Designing a minibinder against a bacterial transferase

A protein surface rich in asparagine, serine and threonine poses an awkward chemical problem. These polar side chains are already comfortable in water, so a binder has to replace the hydrogen bonds it displaces and still find something worth burying. Our target, a bacterial transferase or possibly one domain of it, has just such a stretch near the start of its chain.

Target sequence: MGNNCVFTNTNIGNYCSISSNVEIISGTHPTRNYVSTHPVFYSKETPLRFSYVNFTSFNEHKLTEEGHSLDIGNDVWIGNHVCILEGVTIGDGAIIAAGSMVVKDVAPYSIVGGVPAKLIRKRFSDTEISKLQQLKWWFWSQEKIKENLENFSNILDFLEVYTKSNA

Starting binder, 77 residues: DPVRRTYRVIIDADLAANELEVRAYDRDDRRVDIPVTWERLPNGSVRLTIGENVITLKASPDGPPEHHIDLDLPVPQ

Folding the sequences together gives this model.
């Protein structure tokens, strides 16, 4: 397939920032139990104009539970030159460092990087992450966000406003 | 093979109001027109097609369905 910078069948949540040259890597081969990884042994249709079988026995495409090649949550930042394996879900608030190869799901509010991508750290404490996921501020009206904009620059101030009464 | 250029694409949507604005900019930050279509899905989400890119804006069950997305996309010329 042409350039791997094309988003096909991708769900993207709100307030995402996705940089240049992000690729979705599709197509997989059976690596367990099949004697060969070559498609002529398990796929009715192959690029070679022939196959040894008349029935496809292995699914070469992995999809998320929602049926997408890639699910990207809300408030996600993906850096330049990131490759993402088909069937991955990237959780709310996650950050994918530039140049990373993402081969499995990324938990919410995780910063991951490398080849393959590994957890570098979480953005916030577990308590803060839990509160953010309950608040789901990315679903607020623009009016509500604007009224609280001054609190977006500090996680503690933000959560104090929305997890306490006006004390 | 079509020549593809990468544009900075800003998507601003209000899914409840059926309002969608897609703005594209070249590397010199000049506004450009790119082919955009969209459709509402049965679950309330919107499937957005920009060139060869197919992106779903997921419906928001808990609040206003506003989407603000900033991304770089290759688009066929």

Every structure and outcome here comes from a computational prediction, and none has been tested at the bench. A script chooses the mutations, and each mutant is built from the best design so far and compared with it. Residues belong to the binder unless marked as the target's.

1. E52P/H67Y/D72F changes a loop residue and two positions in strand 6. The old residues have no contacts to describe, because the starting design cannot be placed reliably on the target. The mutant is predicted to bind better and becomes the best design so far. P52 rests on the target's V6 and Y67 on its N14, while F72 lies over its S19 and S20 and forms a backbone hydrogen bond with its I18. Replacing charged or polar groups with rings plausibly makes this face easier to bury, though the credit is shared.

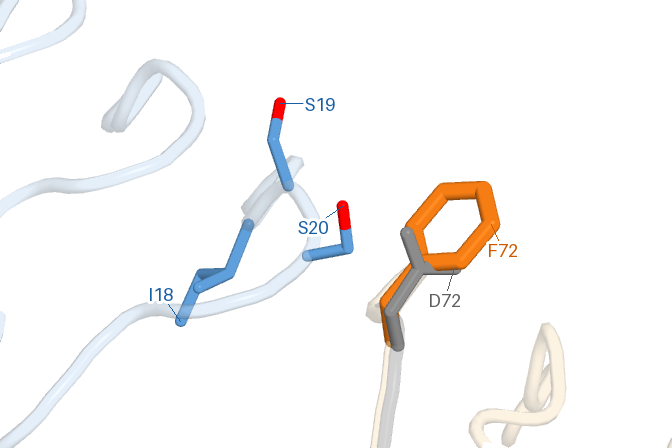
D72F beside target I18, S19 and S20, with the old side chain in gray, the new one in orange and the target's residues in blue. These views use one predicted model apiece and draw its polar contacts as dashes; only those that persist from model to model count as bonds in the text.

2. S60N/Y67R/F72T alters a loop serine that touches the target's F139, along with the rings lying on the target's N14 and its S19 and S20. It scores below the best design so far and is dropped. No dependable binding pose remains. Losing both aromatic surfaces is a likely cause, but their effects cannot be separated from that of S60N.

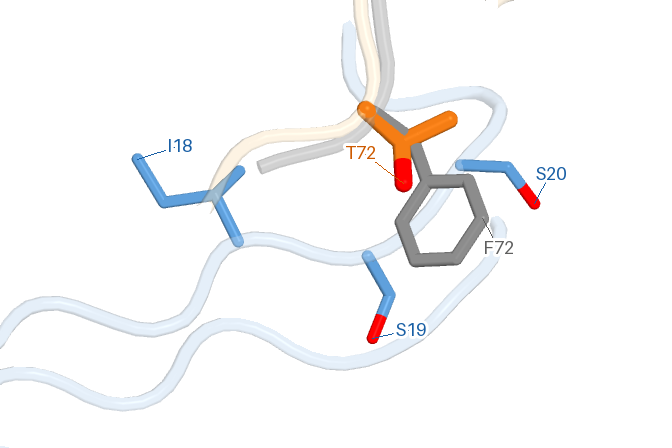
F72T next to target I18, S19 and S20.

3. P52E/S60D/P65G replaces the proline on target V6, the serine on target F139 and a proline with no lasting contact. The score is essentially unchanged, and the mutant is not kept. E52 only grazes target N4 and V6, D60 still meets target F139, and G65 stays clear. Strand 5 loses contacts with target T10 and N11, perhaps offset as P64 reaches target F139 and E66 bonds to the backbone of target Q142.

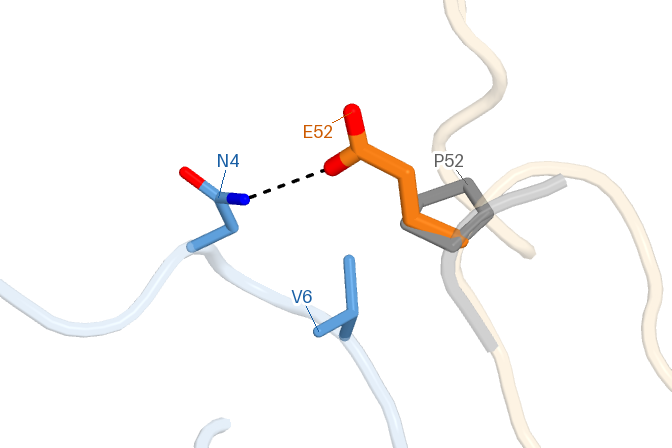
P52E near target N4 and V6.

4. R4H/L71Q/F72D changes an arginine that brushes target N4, a leucine against target I18 and the phenylalanine over target S19 and S20. Predicted binding is far worse, so the mutant is discarded. Its placement on the target becomes uncertain. Strand 6 has traded neighboring hydrophobic side chains for an amide and an acid, which are probably costly to pull out of water.

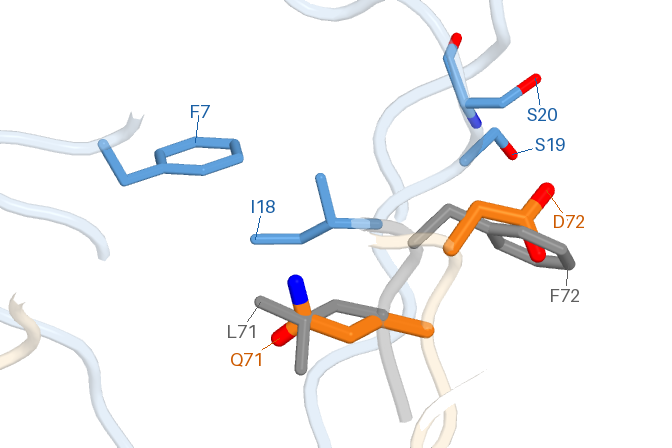
F72D and L71Q laid onto the earlier design's pose, with target F7, I18, S19 and S20.

5. In N53E/P61F/D70F, the outgoing N53 touches target V6 and F7 and bonds to the latter's backbone, P61 sits on target F139, and D70 pairs its backbone with target C16 and I18. The mutant is far inferior by the score and is set aside. It has no convincing pose. Glutamate cannot donate a side-chain hydrogen bond as asparagine can, and the new rings may not fit, so added hydrophobic bulk is no guarantee.

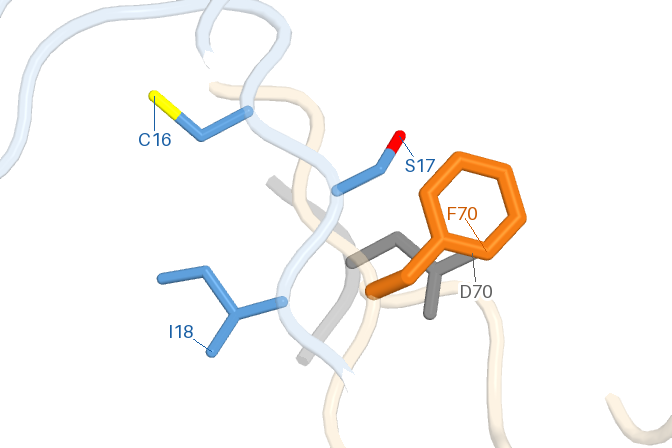
D70F alongside target C16, S17 and I18.

6. P52W/E66T/L73W replaces the proline on target V6, a glutamate whose backbone bonds to target N14, and a leucine against target F7. This combination is predicted to bind worse and goes no further. The binder no longer settles into a clear position. Tryptophan may be too large for the spaces that proline and leucine fill, although threonine could also contribute.

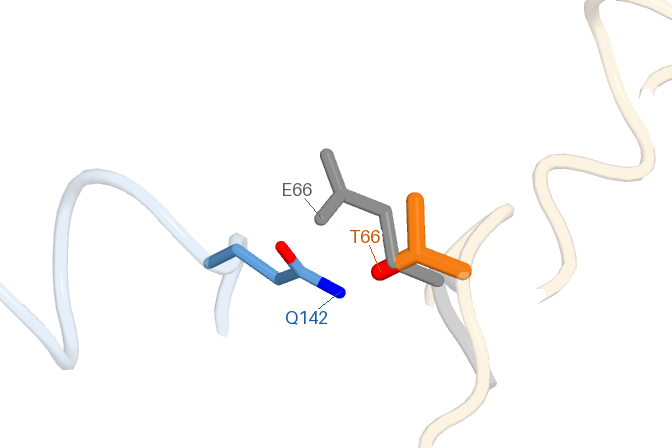
E66T shown with target Q142.

7. P52E/I55T/I69M changes the proline on target V6 and both isoleucines touching target I12, of which I55 also meets target F7. It scores lower and is not retained. E52 skims target N3 and T8. T55 keeps touching target I12 and bonds to the backbone of target F7, while N53 loses its own bond there, and M69 shifts to target G13. Since P52E appeared in the neutral mutant 3, suspicion falls on the thinner hydrophobic cover around target F7 and I12.

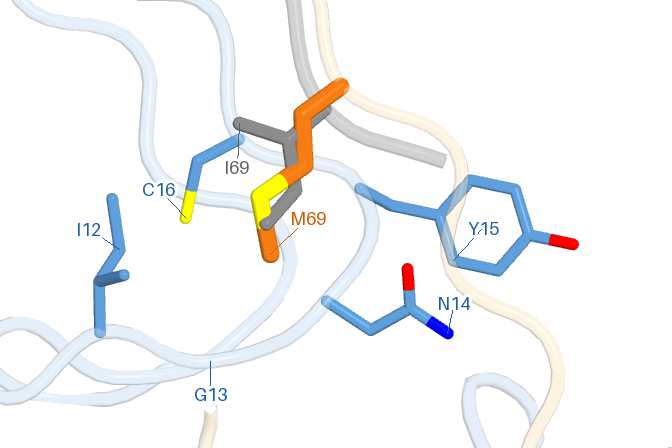
I69M beside the target stretch from I12 to C16.

8. L57A/P61S/E66R alters a leucine in light contact with target N11 and I12, the proline on target F139 and the glutamate whose backbone bonds to target N14. The score drops sharply, and the mutant is rejected. No reliable complex emerges. L57 could be supporting the binder's own fold and P61 stiffening its loop, but the charge reversal at 66 is another candidate.

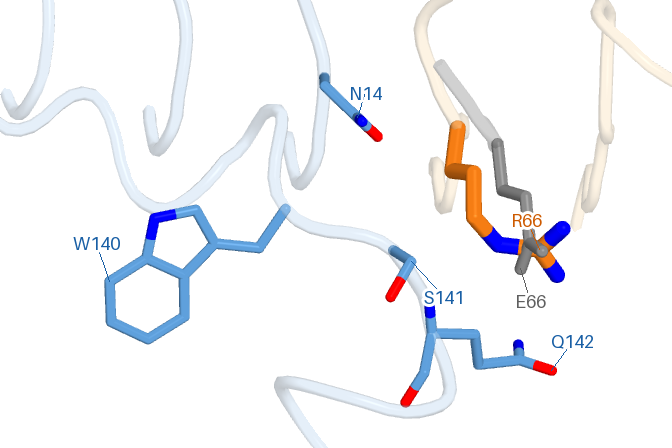
E66R among target N14, W140, S141 and Q142.

9. V54Y/T56F/I69V changes two strand 5 residues whose backbones pair with the target, V54 with its F7, N9 and T10, and T56 with its T10 and I12. T56 also touches target N11, and I69 target I12. The mutant scores about level, so the best design so far stays. The backbone bonds survive, both rings reach target N9, F56 also meets target N11 and H68, and V69 stays on target I12. D62 gains a salt bridge with target K136, but I55 leaves target F7 and P61 leaves target F139. Gains and losses apparently cancel.

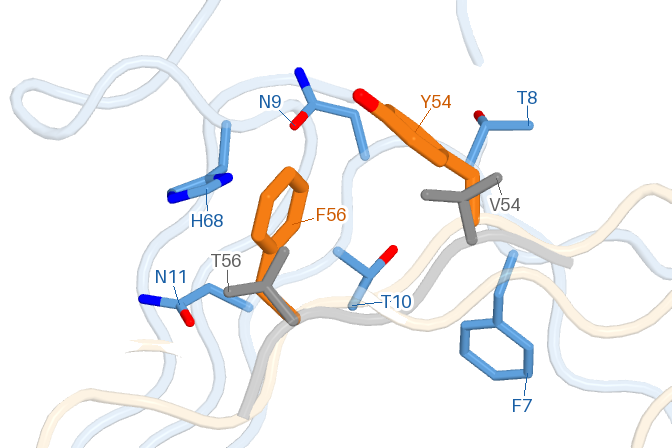
T56F and V54Y against target F7 through N11, and target H68.

10. S60N/E66Q/P74K replaces the serine on target F139, the glutamate whose backbone bonds to target N14, and a strand 6 proline on target V6. It is predicted to bind far better and takes over as the best design so far. N60 and Q66 preserve the old contacts, and Q66 also lies against target Q142 and bonds to its backbone. K74 hydrogen-bonds to target N4 and pairs backbones with target C5. Nearby, T6 reaches target C5 and L71 reaches target F7, though I55 leaves target I12. Proline lacks a backbone NH, so replacing it may let the pairing extend, but no mutant tests P74K alone.

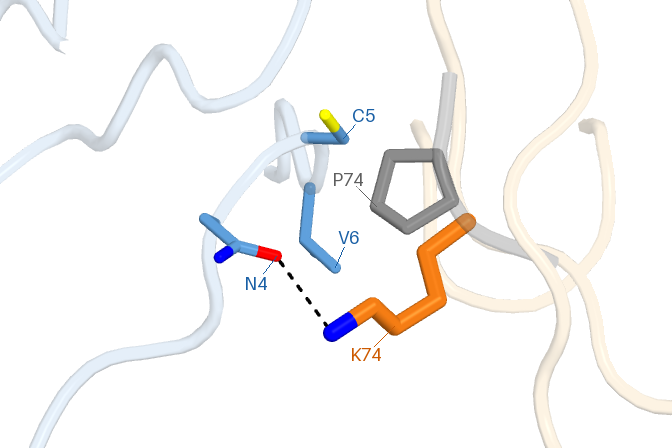
P74K with target N4, C5 and V6.

11. N53W/L57F/Y67S changes the asparagine bonded to the backbone of target F7, the leucine grazing target N11 and I12, and the tyrosine on target N14. It scores far below the best design so far and is abandoned. The prediction cannot dock it with any certainty. Crowding in strand 5 and the loss of the ring at 67 are both plausible reasons.

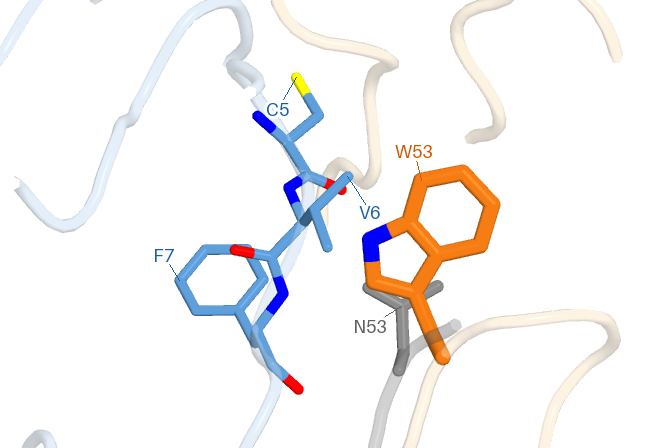
N53W laid onto the earlier design's pose, near target C5, V6 and F7.

12. P52G/N53T/Y67W revisits the proline on target V6, the asparagine bonded to target F7 and the tyrosine on target N14. The result is inferior by the score and is not carried forward. G52 loses steady contact, T53 and W67 touch the target only lightly, and V54 gives up its backbone bonds to target F7 and T10. Despite new contacts with target F139 and W140, the entrance to strand 5 seems to have loosened.

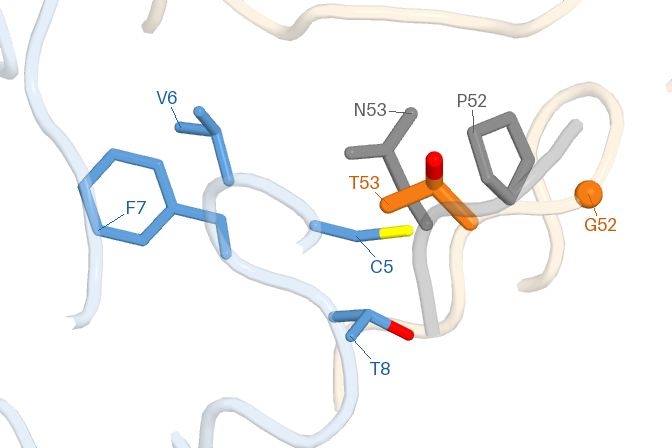
N53T and P52G near target C5, V6, F7 and T8.

13. N53L/V54N/K58H alters the residues that bond to the backbone of target F7, as well as a well-connected lysine. K58 lies along target N11, I12 and G13, bonds to the backbones of target I12 and I72, and forms a salt bridge with target D71. This mutant is predicted to bind much worse and is dropped. A trustworthy pose is gone. Leucine has no polar side chain to offer, and the shorter, mostly neutral histidine is unlikely to match lysine's reach or charge.

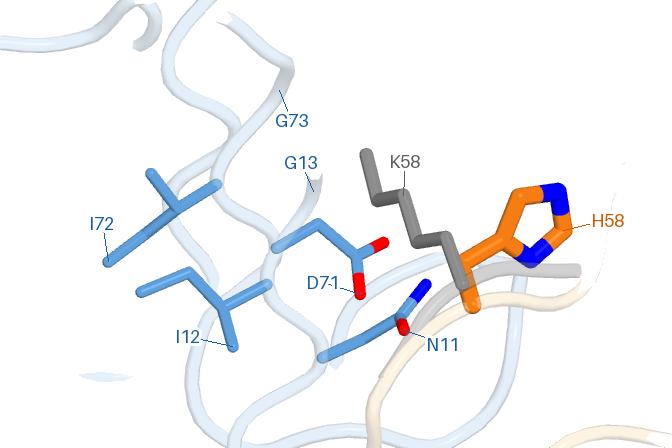
K58H among target N11, I12, G13, D71, I72 and G73.

14. D12E/E19T/R27K changes residues in strand 1, strand 2 and a loop, none in steady contact with the target. The mutant scores above the best design so far and replaces it. The new side chains also stay off the target, while P64 gains contact with target W140 and K74 with target V6. Any effect is presumably indirect, and the contacts do not explain it.

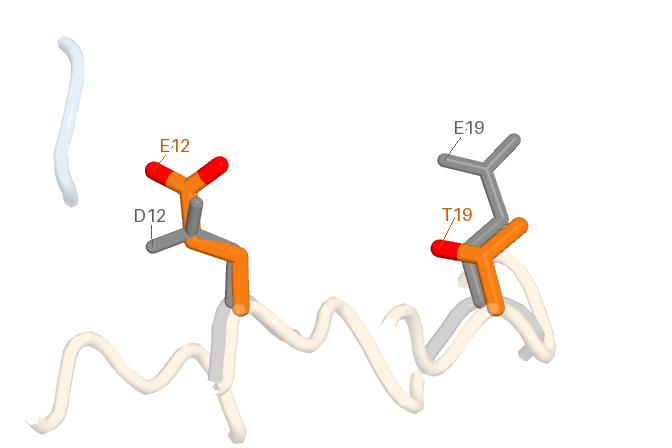
D12E and E19T, with no target residue close enough to be drawn.

15. N60S/H68R/D70G replaces the asparagine on target F139 and two strand 6 residues. H68 bonds through its backbone to target N14 and Y15 and rests on the latter, while D70 pairs with target C16 and I18. The mutant is greatly inferior by the score and is discarded. Those backbone bonds and the contact with target F139 persist, but R68 no longer rests on target Y15, and K74 loses its pairing with target C5. A flexible glycine in mid-strand may weaken the pairing farther along.

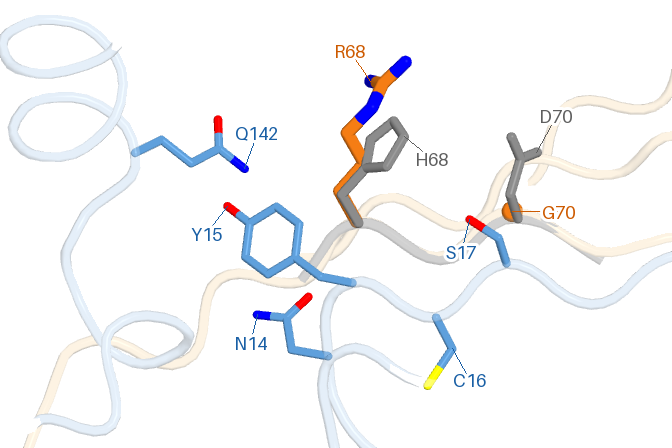
H68R and D70G along target N14 through S17, with target Q142.

16. P52R/G63A/I69M changes the proline on target V6, a glycine that grazes target F139 and the isoleucine on target I12. Predicted binding falls steeply, and the mutant is not kept. R52 makes only glancing contacts, A63 sits on target F139, and M69 touches target I12 and G13. Meanwhile P61 and P64 come away from target F139 and W140. The added methyl at 63 may reshape the loop, though the other mutations could matter as much.

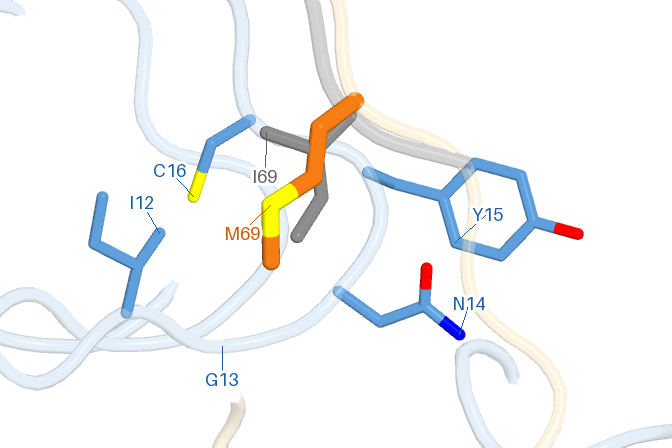
I69M with target I12, G13, N14, Y15 and C16.

17. N60S/P61K/H68R replaces both loop residues on target F139 and the histidine on target Y15. It scores below the best design so far, which stays in place. S60 and R68 keep the old contacts, but K61 makes no steady ones, and K58 loses its hold on target I12. Removing the proline may relax the loop enough to displace K58.

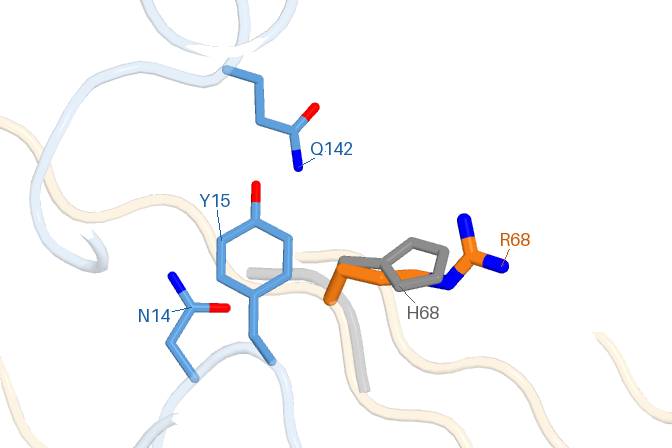
H68R beside target N14, Y15 and Q142.

18. A59S/N60S/F72M changes an alanine brushing target F139, the asparagine resting on that same ring and the phenylalanine over target S19 and S20. The mutant is predicted to bind far worse and is set aside. S59 loses touch, while S60 and M72 preserve the earlier contacts. K58 loses its bond to target I72, and K74 leaves target V6. Methionine may be a less firm cover than a flat ring, but the contacts do not clearly account for so large a drop.

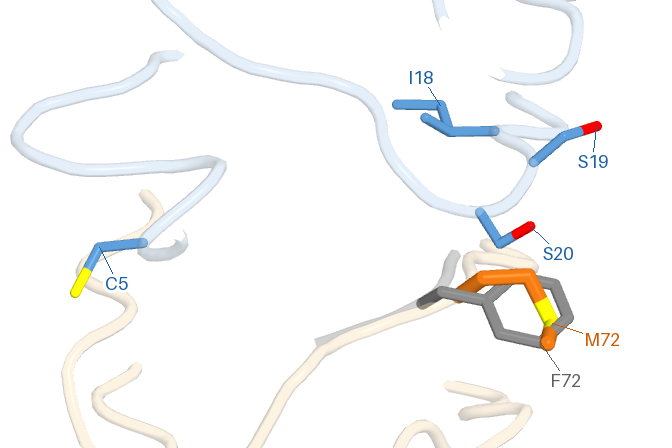
F72M near target C5, I18, S19 and S20.

The best design overall is mutant 14, which combines E52P/H67Y/D72F, S60N/E66Q/P74K and D12E/E19T/R27K. It scores far above the start and has a confidently predicted interface.

Final sequence: DPVRRTYRVIIEADLAANTLEVRAYDKDDRRVDIPVTWERLPNGSVRLTIGPNVITLKANPDGPPQYHIDLFLKVPQ

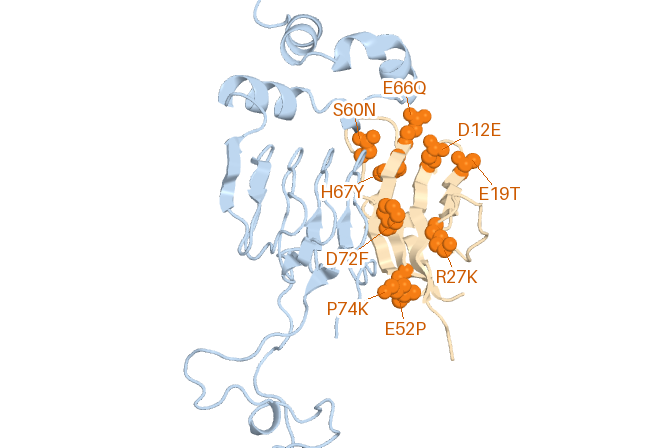
The whole final complex, with the target in pale blue, the binder in pale orange and the side chains that differ from the start as orange spheres.

What does this target want? The predictions favor a binder that pairs with its backbone: V54, T56 and K58 along target F7 to I12, H68, D70 and F72 along target Y15 to I18, and K74 at target C5. Between these bonds they favor aliphatic side chains at 55, 69, 71 and 73 to cover target F7, I12 and I18, with tyrosine at 67 and phenylalanine at 72 lying over polar neighbors.

The preferred polar groups are N53 at the backbone of target F7, K58 reaching target D71, and Q66 at target Q142. Proline suits position 52 beside target V6, and the loop carrying N60, P61 and P64 covers target F139 to S141. Positions 54 and 56 tolerate rings without a net gain.

The predictions argue against replacing N53, K58 or P61, and against polar residues at 71 and 72, methionine at 69, glycine at 70 or proline at 74. Every mutant that returns 60 to serine also scores lower. Because the mutations always come in groups, each of these preferences is an inference from combinations.